The starting design was a 122-residue nanobody against a CinA C-terminal domain-containing protein. Residues are numbered sequentially along each chain, not by an antibody scheme.

Target, possibly one domain of the protein: MLDVPAALIAQMGSVSEEVAGAMATGALGSSNAHVAVSTTGIAGPTGAVPGKPVGTVCFGWANADTVHTERLVFSGDRRAVREQTVIHALQGLLRFIN

Starting design: QVQLQESGGGLVQAGGSLRLSCAVSGSFDGILIMDWYRQAPGKQRELVASLTSSGSTKYADSVKGRFTITRDNAKNTVYLQMNSLKPEDTAVYYCHAVLLFAGGALLLLSYWGQGTQVTVSS

Co-folded model of the target and the binder:
Amino acid sequence: MLDVPAALIAQMGSVSEEVAGAMATGALGSSNAHVAVSTTGIAGPTGAVPGKPVGTVCFGWANADTVHTERLVFSGDRRAVREQTVIHALQGLLRFIN
Amino acid sequence: QVQLQESGGGLVQAGGSLRLSCAVSGSFDGILIMDWYRQAPGKQRELVASLTSSGSTKYADSVKGRFTITRDNAKNTVYLQMNSLKPEDTAVYYCHAVLLFAGGALLLLSYWGQGTQVTVSS
Repeated sequence: MLDVPAALIAQMGSVSEEVAGAMATGALGSSNAHVAVSTTGIAGPTGAVPGKPVGTVCFGWANADTVHTERLVFSGDRRAVREQTVIHALQGLLRFIN
Repeated sequence: QVQLQESGGGLVQAGGSLRLSCAVSGSFDGILIMDWYRQAPGKQRELVASLTSSGSTKYADSVKGRFTITRDNAKNTVYLQMNSLKPEDTAVYYCHAVLLFAGGALLLLSYWGQGTQVTVSS
């Protein structure tokens, strides 16, 4: 998929900063892109697990040199979570371009 | 495999005009931003003009009123109309795009073109 190790997913869960970082790094390695952003989250209305409520989104931002990750919990329904996710992902991406 | 191809650069006298084009080719699910940046020798790359998918624009103060960014969605092409050119506009101009890939995971990928030289003689 994006060369994310199955063991990492099993260990940290698919909604995790570790998986998001691996996804962003994998997307760069398999493309000619300059910066990559990945997101993995629980937009709802269901899908919460212990410690990760609905609205939880993990981000990975990667360029050739660095990887940055973040976990946020957004409020609102599925649409609001998805919109906030795209806005936040894009804002972070713009900090990584020169 | 995405490619951004700039064209329209060249040598022009001060006060003149140029129109830059940037065509996006390849496989993607959407274009979120198309931008023009420029880099003069010994300087950092700077944003010149930006155009979002919603039609919002932003311009560097140094080019406001002289440069206009537009887009042809059918051709996935962005244009930079550059009027009243000054020697300080001399730089390599780069097309930049943020593309959306909506597979299982949501991916936003940033791409640069190769650059096109603009030289404004006094």

All structures and effects described here were predicted rather than measured, and real binding may differ.

The binder's CDR3 lay along a target strand, with Leu106, Leu108 and Ser110 making backbone hydrogen bonds to target Thr39, Val37 and His34/Val35, respectively. Binder Leu108, Val98 and CDR1's Ile33 leaned against the target helix carrying Leu90, Leu93 and Leu94. Binder Leu107 met target Leu2, Ala27 and Ser38, while binder Tyr111 covered the target loop at Asn32 and Ala33. Each trial mutated the working design, meaning the best binder so far, and was compared with it.

## Trial 1

L107G+L108F was predicted to strongly destabilize the complex. Binder Leu107 had packed against target Leu2, Ala27 and Ser38, and binder Leu108 against target Val37, Ala89 and Leu90. The mutant could not be placed reliably, so its contacts were unknown. Glycine may have loosened the strand while phenylalanine crowded it.

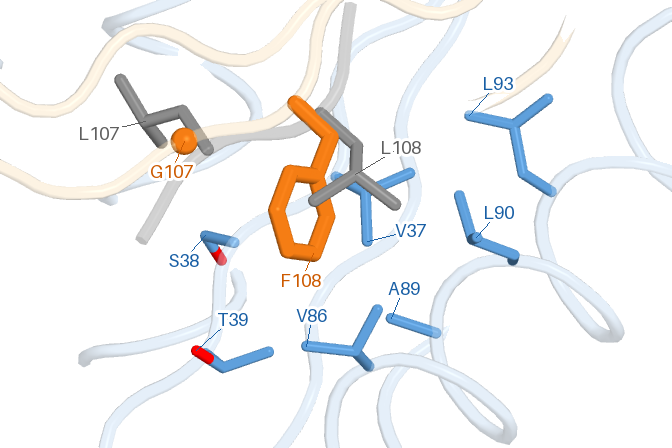
L107G+L108F near target Val37, Ser38 and Leu90, with old side chains gray, new ones orange and target residues blue. Each close-up shows one of several predicted models, with close polar atoms joined by dashes; some don't hold up in repeat predictions, and the text doesn't count them.

## Trial 2

I33V+L109I was predicted to destabilize the complex. Binder Ile33 had touched target Leu90 and Leu94, and binder Leu109 target Ala33 and Ala36. Again, no trustworthy arrangement emerged. Both mutations kept hydrophobic character, suggesting that reach or shape mattered.

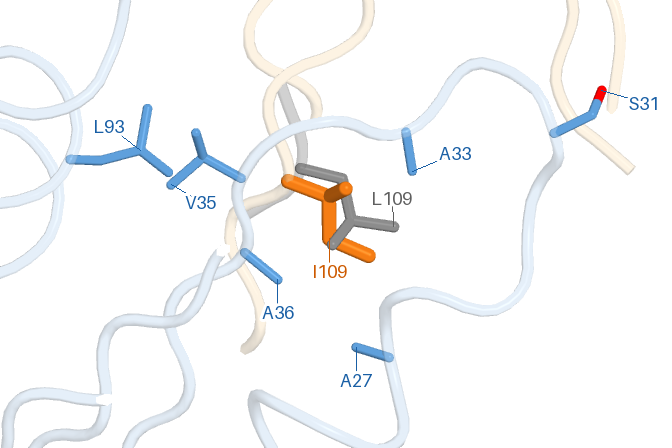
L109I beside target Ala33, Val35 and Ala36.

## Trial 3

I33L+L106I was predicted to stabilize the complex and became the working design. Binder Leu33 still met target Leu90 and Leu94, and binder Ile106 kept the backbone bond to target Thr39, so the contacts did not explain the gain. Isoleucine branches at its beta carbon and favors extended backbones, which may have helped the strand pairing.

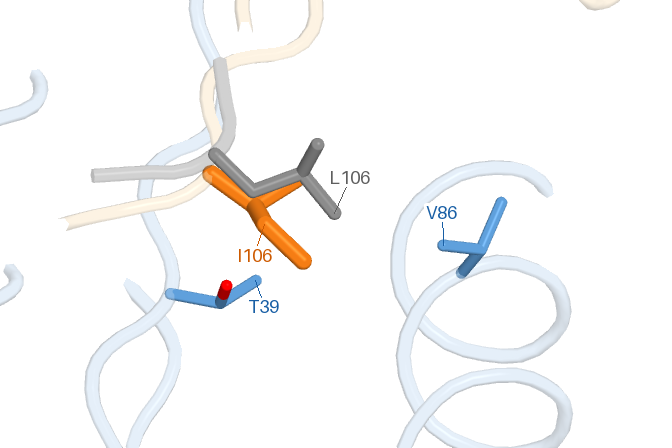
L106I beside target Thr39 and Val86.

## Trial 4

With L100M+A102E, the prediction was a more stable complex, and both mutations were carried forward. Neither original CDR3 residue had a consistent target contact. Binder Met100 only grazed target Val86, but binder Glu102 formed a salt bridge with target Arg82. That charge pair was a plausible contributor, though neither mutation was tested alone.

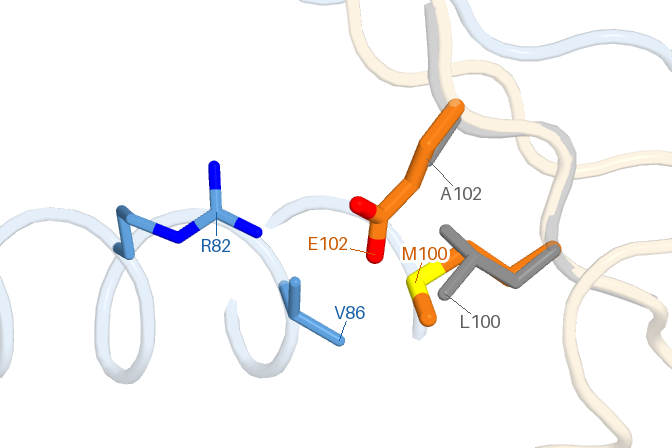
L100M+A102E near target Arg82 and Val86.

## Trial 5

L108I+L109V was predicted to destabilize the complex substantially. Binder Ile108 kept the backbone bond to target Val37, but traded packing on Val37, Ala89 and Leu90 for Val86. Binder Val109 merely brushed target Ala33 and Ala36, and binder Leu107 lost target Ala27. Any strand preference of these beta-branched residues apparently failed to offset poorer packing.

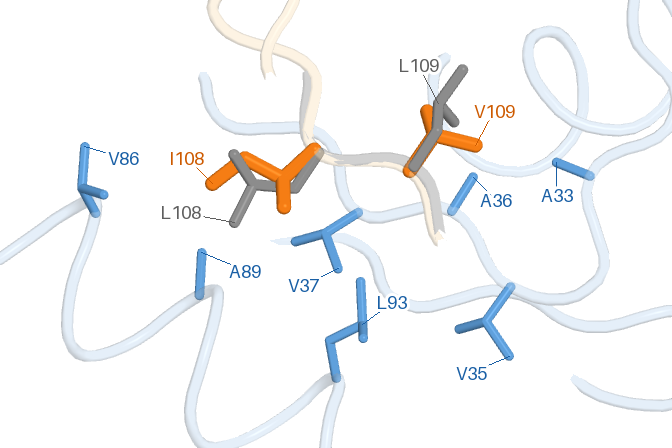
L108I+L109V among target Ala33, Ala36, Val37 and Val86.

## Trial 6

For L33R+L108F, the predicted destabilization was large. Binder Leu33, then touching only target Leu94, gave way to an arginine against both Leu90 and Leu94. Binder Phe108 kept its backbone bond but exchanged target Leu90 for Thr39. A charge on a hydrophobic patch or a rigid ring in leucine's space could have been costly.

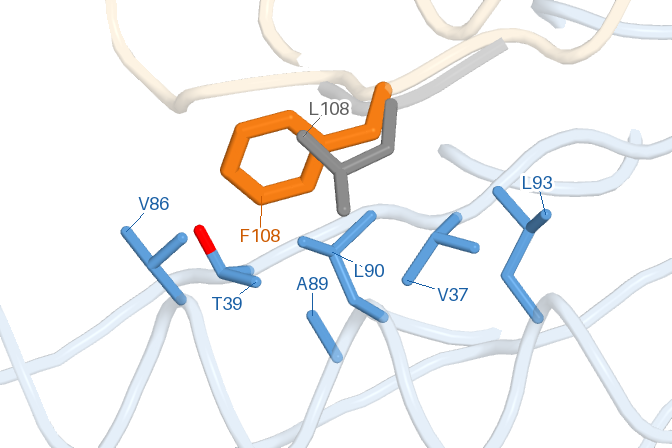
L108F among target Val37, Thr39, Ala89 and Leu90.

## Trial 7

S54D+V98I was predicted to greatly destabilize the complex. Binder position 54, in CDR2, had no lasting contact before or after. Binder Ile98 added target Leu94 to Leu90 and Leu93, while the binder's framework Tyr37 lost its contact with target Ile97. The extra bulk may have shifted neighboring packing, though an indirect cost from the aspartate remained possible.

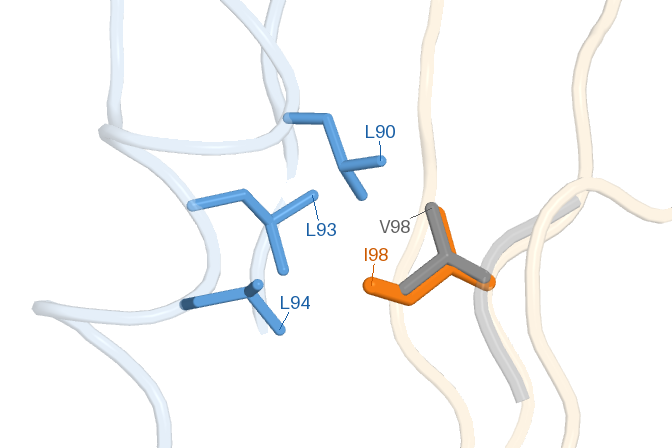
V98I against target Leu90, Leu93 and Leu94.

## Trial 8

L33F+I106V gave a complex predicted to be far less stable. Binder Phe33 reached target Leu90 as well as Leu94, and binder Val106 kept one of two hydrogen bonds to target Thr39. Binder Tyr37, Val98 and Ser110 lost target Ile97, Leu90 and Leu93, respectively, suggesting a disturbed fit along the helix.

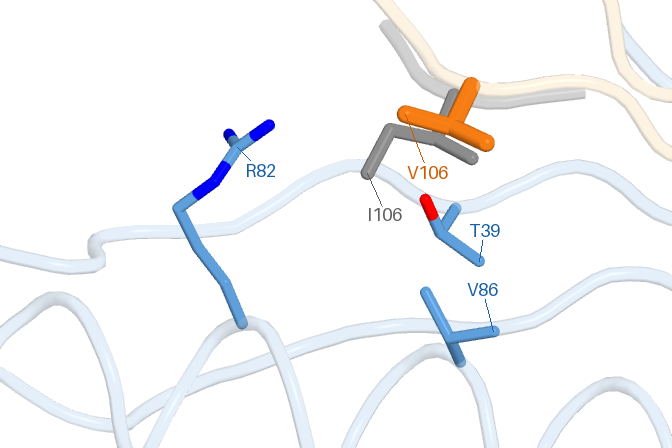
I106V near target Thr39, Arg82 and Val86.

## Trial 9

A105P+L107I was predicted to stabilize the complex, and the pair joined the working design. Binder Ala105 had only skimmed target Met23 and Thr39, whereas proline packed against Met23. Binder Ile107 retained target Leu2 and Ser38 but gave up Ala27. Proline's restricted backbone and isoleucine's strand preference may together have held CDR3 in its pairing shape.

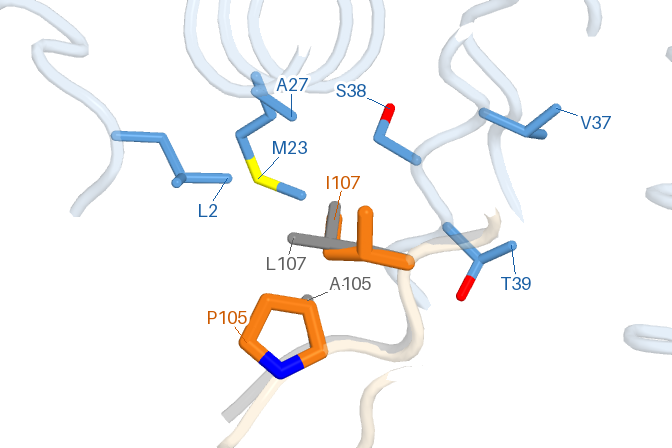
A105P+L107I near target Leu2, Met23 and Ser38.

## Trial 10

L32K+S110K was predicted to destabilize the complex severely. In the binder's CDR1, Leu32 had rested on target Val86, which lysine hardly reached. Binder Lys110 preserved serine's contacts and added a hydrogen bond to the backbone of target Phe96, but binder His96 lost target Ile97. Weaker packing and two charges near nonpolar surface probably outweighed the new bond.

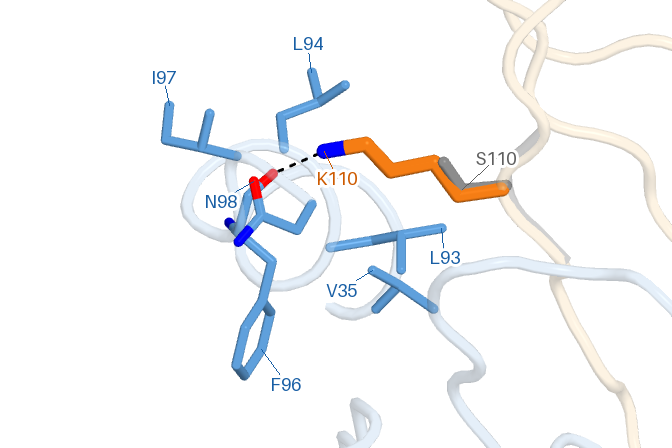
S110K near target Val35, Leu93, Phe96 and Ile97.

## Trial 11

The prediction for S110T+Y111F was destabilization. Binder Thr110 added a hydrogen bond to the backbone of target Val35, and binder Phe111 stayed on target Asn32 and Ala33. Elsewhere, binder Leu108 gained target Leu93 while binder Leu33 lost target Leu94. These mixed changes offered no clear explanation.

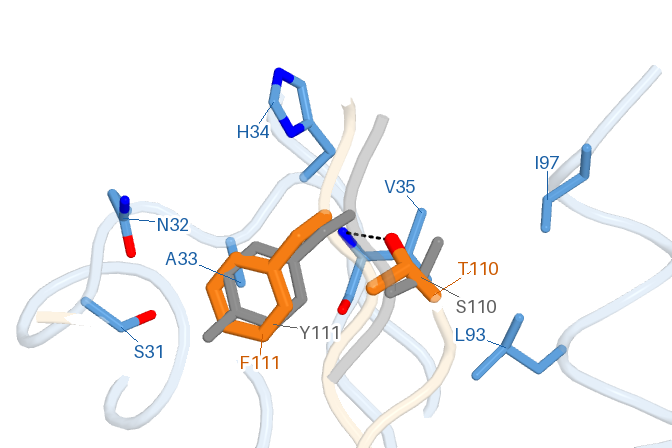
S110T+Y111F beside target Asn32, Ala33, His34 and Val35.

## Trial 12

L33P+E102K was predicted to destabilize the complex. Binder Pro33 kept target Leu90 but lost Leu94, and binder Leu32 came off target Val86. Binder Lys102 found no steady partner to replace the salt bridge with target Arg82. Either thinner CDR1 packing or the missing charge pair could have been responsible.

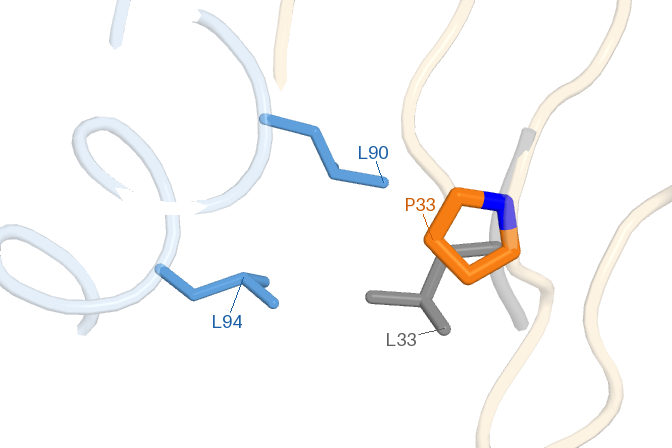
L33P beside target Leu90 and Leu94.

## Trial 13

L32I+E102R lowered the predicted stability of the complex. Binder residue 32 moved from target Val86 to Leu90, and binder Arg102 put a positive charge near target Arg82. Turning attraction into repulsion likely hurt, although its share could not be separated from the CDR1 shift.

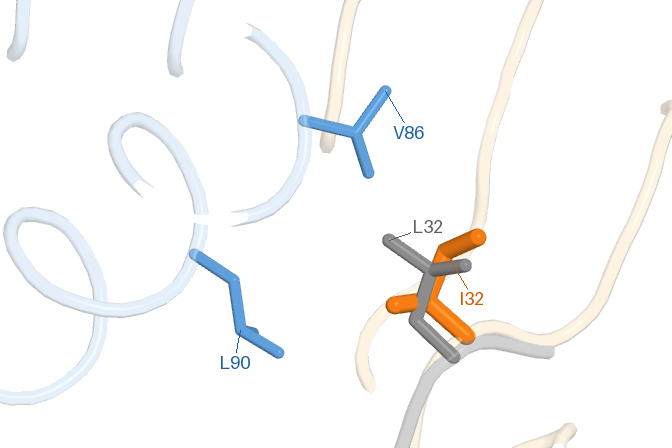
L32I near target Val86 and Leu90.

## Trial 14

L32A+Y111R was predicted to sharply destabilize the complex. Binder Ala32 lost target Val86 and scarcely reached Leu90. Binder Arg111 kept the loop packing and hydrogen-bonded to target Asn32, but binder Val2 lost its own bond to that residue. Binder Met100 picked up target Val86, yet the new contacts apparently did not compensate.

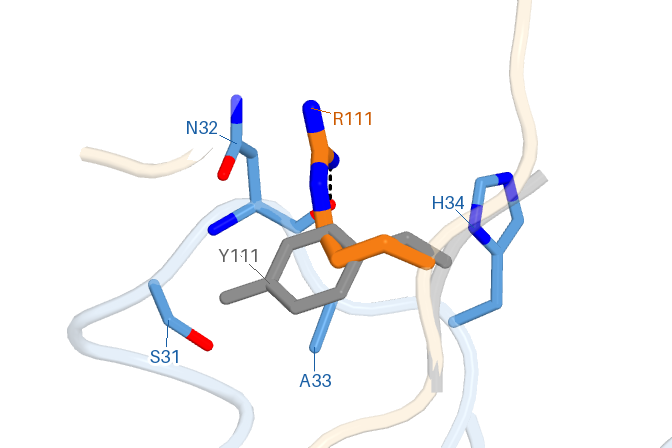
Y111R beside target Asn32 and Ala33.

## Trial 15

With L33I+M34V, the complex was predicted to lose stability. Restoring isoleucine at binder position 33 left only faint contact with target Leu90 and Leu94, and binder Leu32 lost target Val86. Binder position 34 had no regular target contact either way, but could have influenced the shape of CDR1.

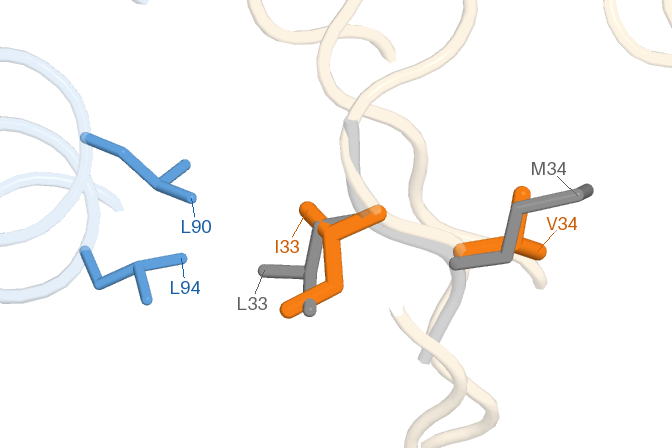
L33I+M34V near target Leu90 and Leu94.

## Trial 16

L33N+Y111Q was predicted to be strongly destabilizing. Binder Asn33 lost target Leu94 and only brushed Leu90, while binder Gln111 made glancing contact with target Asn32 and Ala33. Binder Val2 also lost its bond to target Asn32. The polar amides seemed poor substitutes for the packing surfaces of leucine and an aromatic ring.

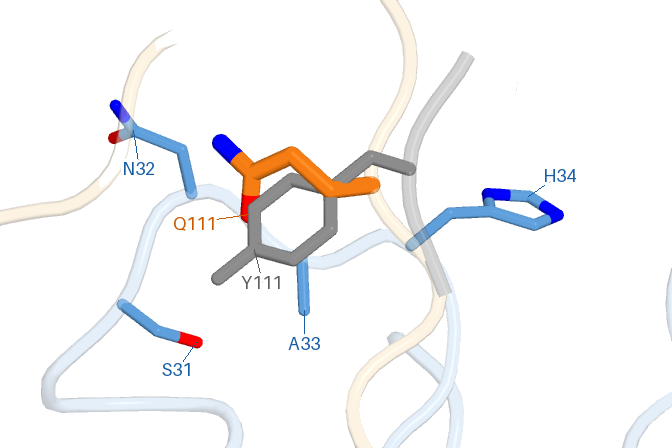
Y111Q beside target Asn32 and Ala33.

## Trial 17

I106V+L108F was predicted to destabilize the complex. Binder Val106 kept both bonds to target Thr39 but lost the packing that isoleucine by then made on target Val86. Binder Phe108 exchanged target Leu90 for Val86, and binder Glu102 lost its salt bridge. As in trial 6, the ring left target Leu90, suggesting a mismatch in shape.

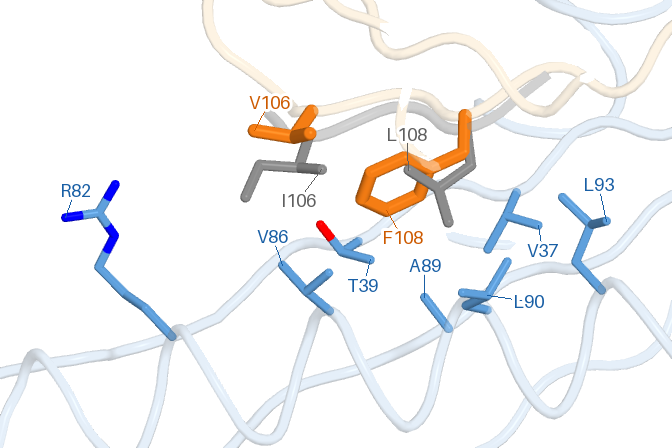
I106V+L108F among target Val37, Thr39, Val86 and Leu90.

## Trial 18

For I107V+L108M, a less stable complex was predicted. Binder Val107 lost target Ser38 and only grazed Leu2. Binder Met108 kept all of leucine's contacts and added target Val86. The shorter valine was the more visible weakness, but ordering a flexible methionine may also have carried a cost.

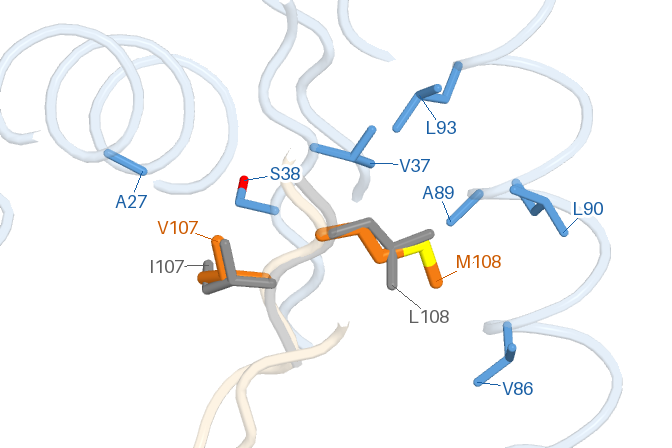
I107V+L108M among target Val37, Ser38, Val86 and Leu90.

## Trial 19

I106Q+L109V was predicted to greatly destabilize the complex. Binder Gln106 lost target Val86 and one bond to Thr39, while binder Val109 held target Ala33 but not Ala36. Binder Leu32 and Glu102 also lost target Val86 and Arg82, respectively. A poorer fit along the strand may have spread to these neighbors.

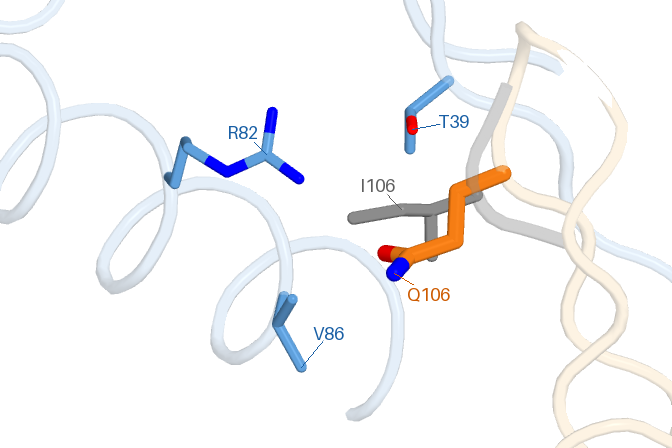
I106Q near target Thr39, Arg82 and Val86.

## The final design

The best design came from trial 9 and carried I33L+L100M+A102E+A105P+L106I+L107I. Its interface was confidently modelled, and its complex was predicted to be far more stable than the starting one.

Final design: QVQLQESGGGLVQAGGSLRLSCAVSGSFDGILLMDWYRQAPGKQRELVASLTSSGSTKYADSVKGRFTITRDNAKNTVYLQMNSLKPEDTAVYYCHAVLMFEGGPIILLSYWGQGTQVTVSS

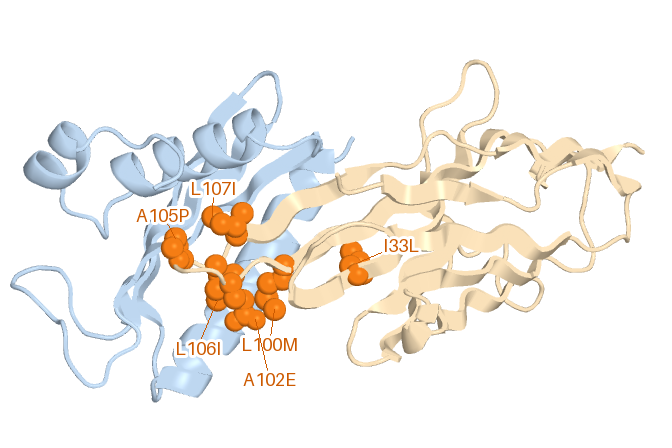
The whole final complex, with the target pale blue, the binder pale orange and side chains that differ from the start as orange spheres.

## What this target wants

The predictions favored a CDR3 strand paired with the target's His34 to Thr39 stretch through the backbones of binder residues 106, 108 and 110. Along it, they favored binder Pro105 against target Met23, isoleucines at 106 and 107, leucines at 108 and 109, and a small serine at 110. Binder Tyr111 suited the target's Asn32 loop.

On the target's hydrophobic helix, they favored aliphatic side chains: binder Leu32 on target Val86, binder Leu33 on target Leu90 and Leu94, and binder Val98 on target Leu90 and Leu93. Binder Tyr37, His96 and Trp112 covered target Ile97 but were never varied. The favored place for charge was binder Glu102, opposite target Arg82.

Predictions were poorer for binders with polar or charged residues at 32 or 33, a positive charge at 102, 110 or 111, phenylalanine at 33 or 108, or shortened side chains at 106, 107 or 109. Extra contacts often came with losses elsewhere. Because mutations always came in pairs, these single-position preferences remain inferences.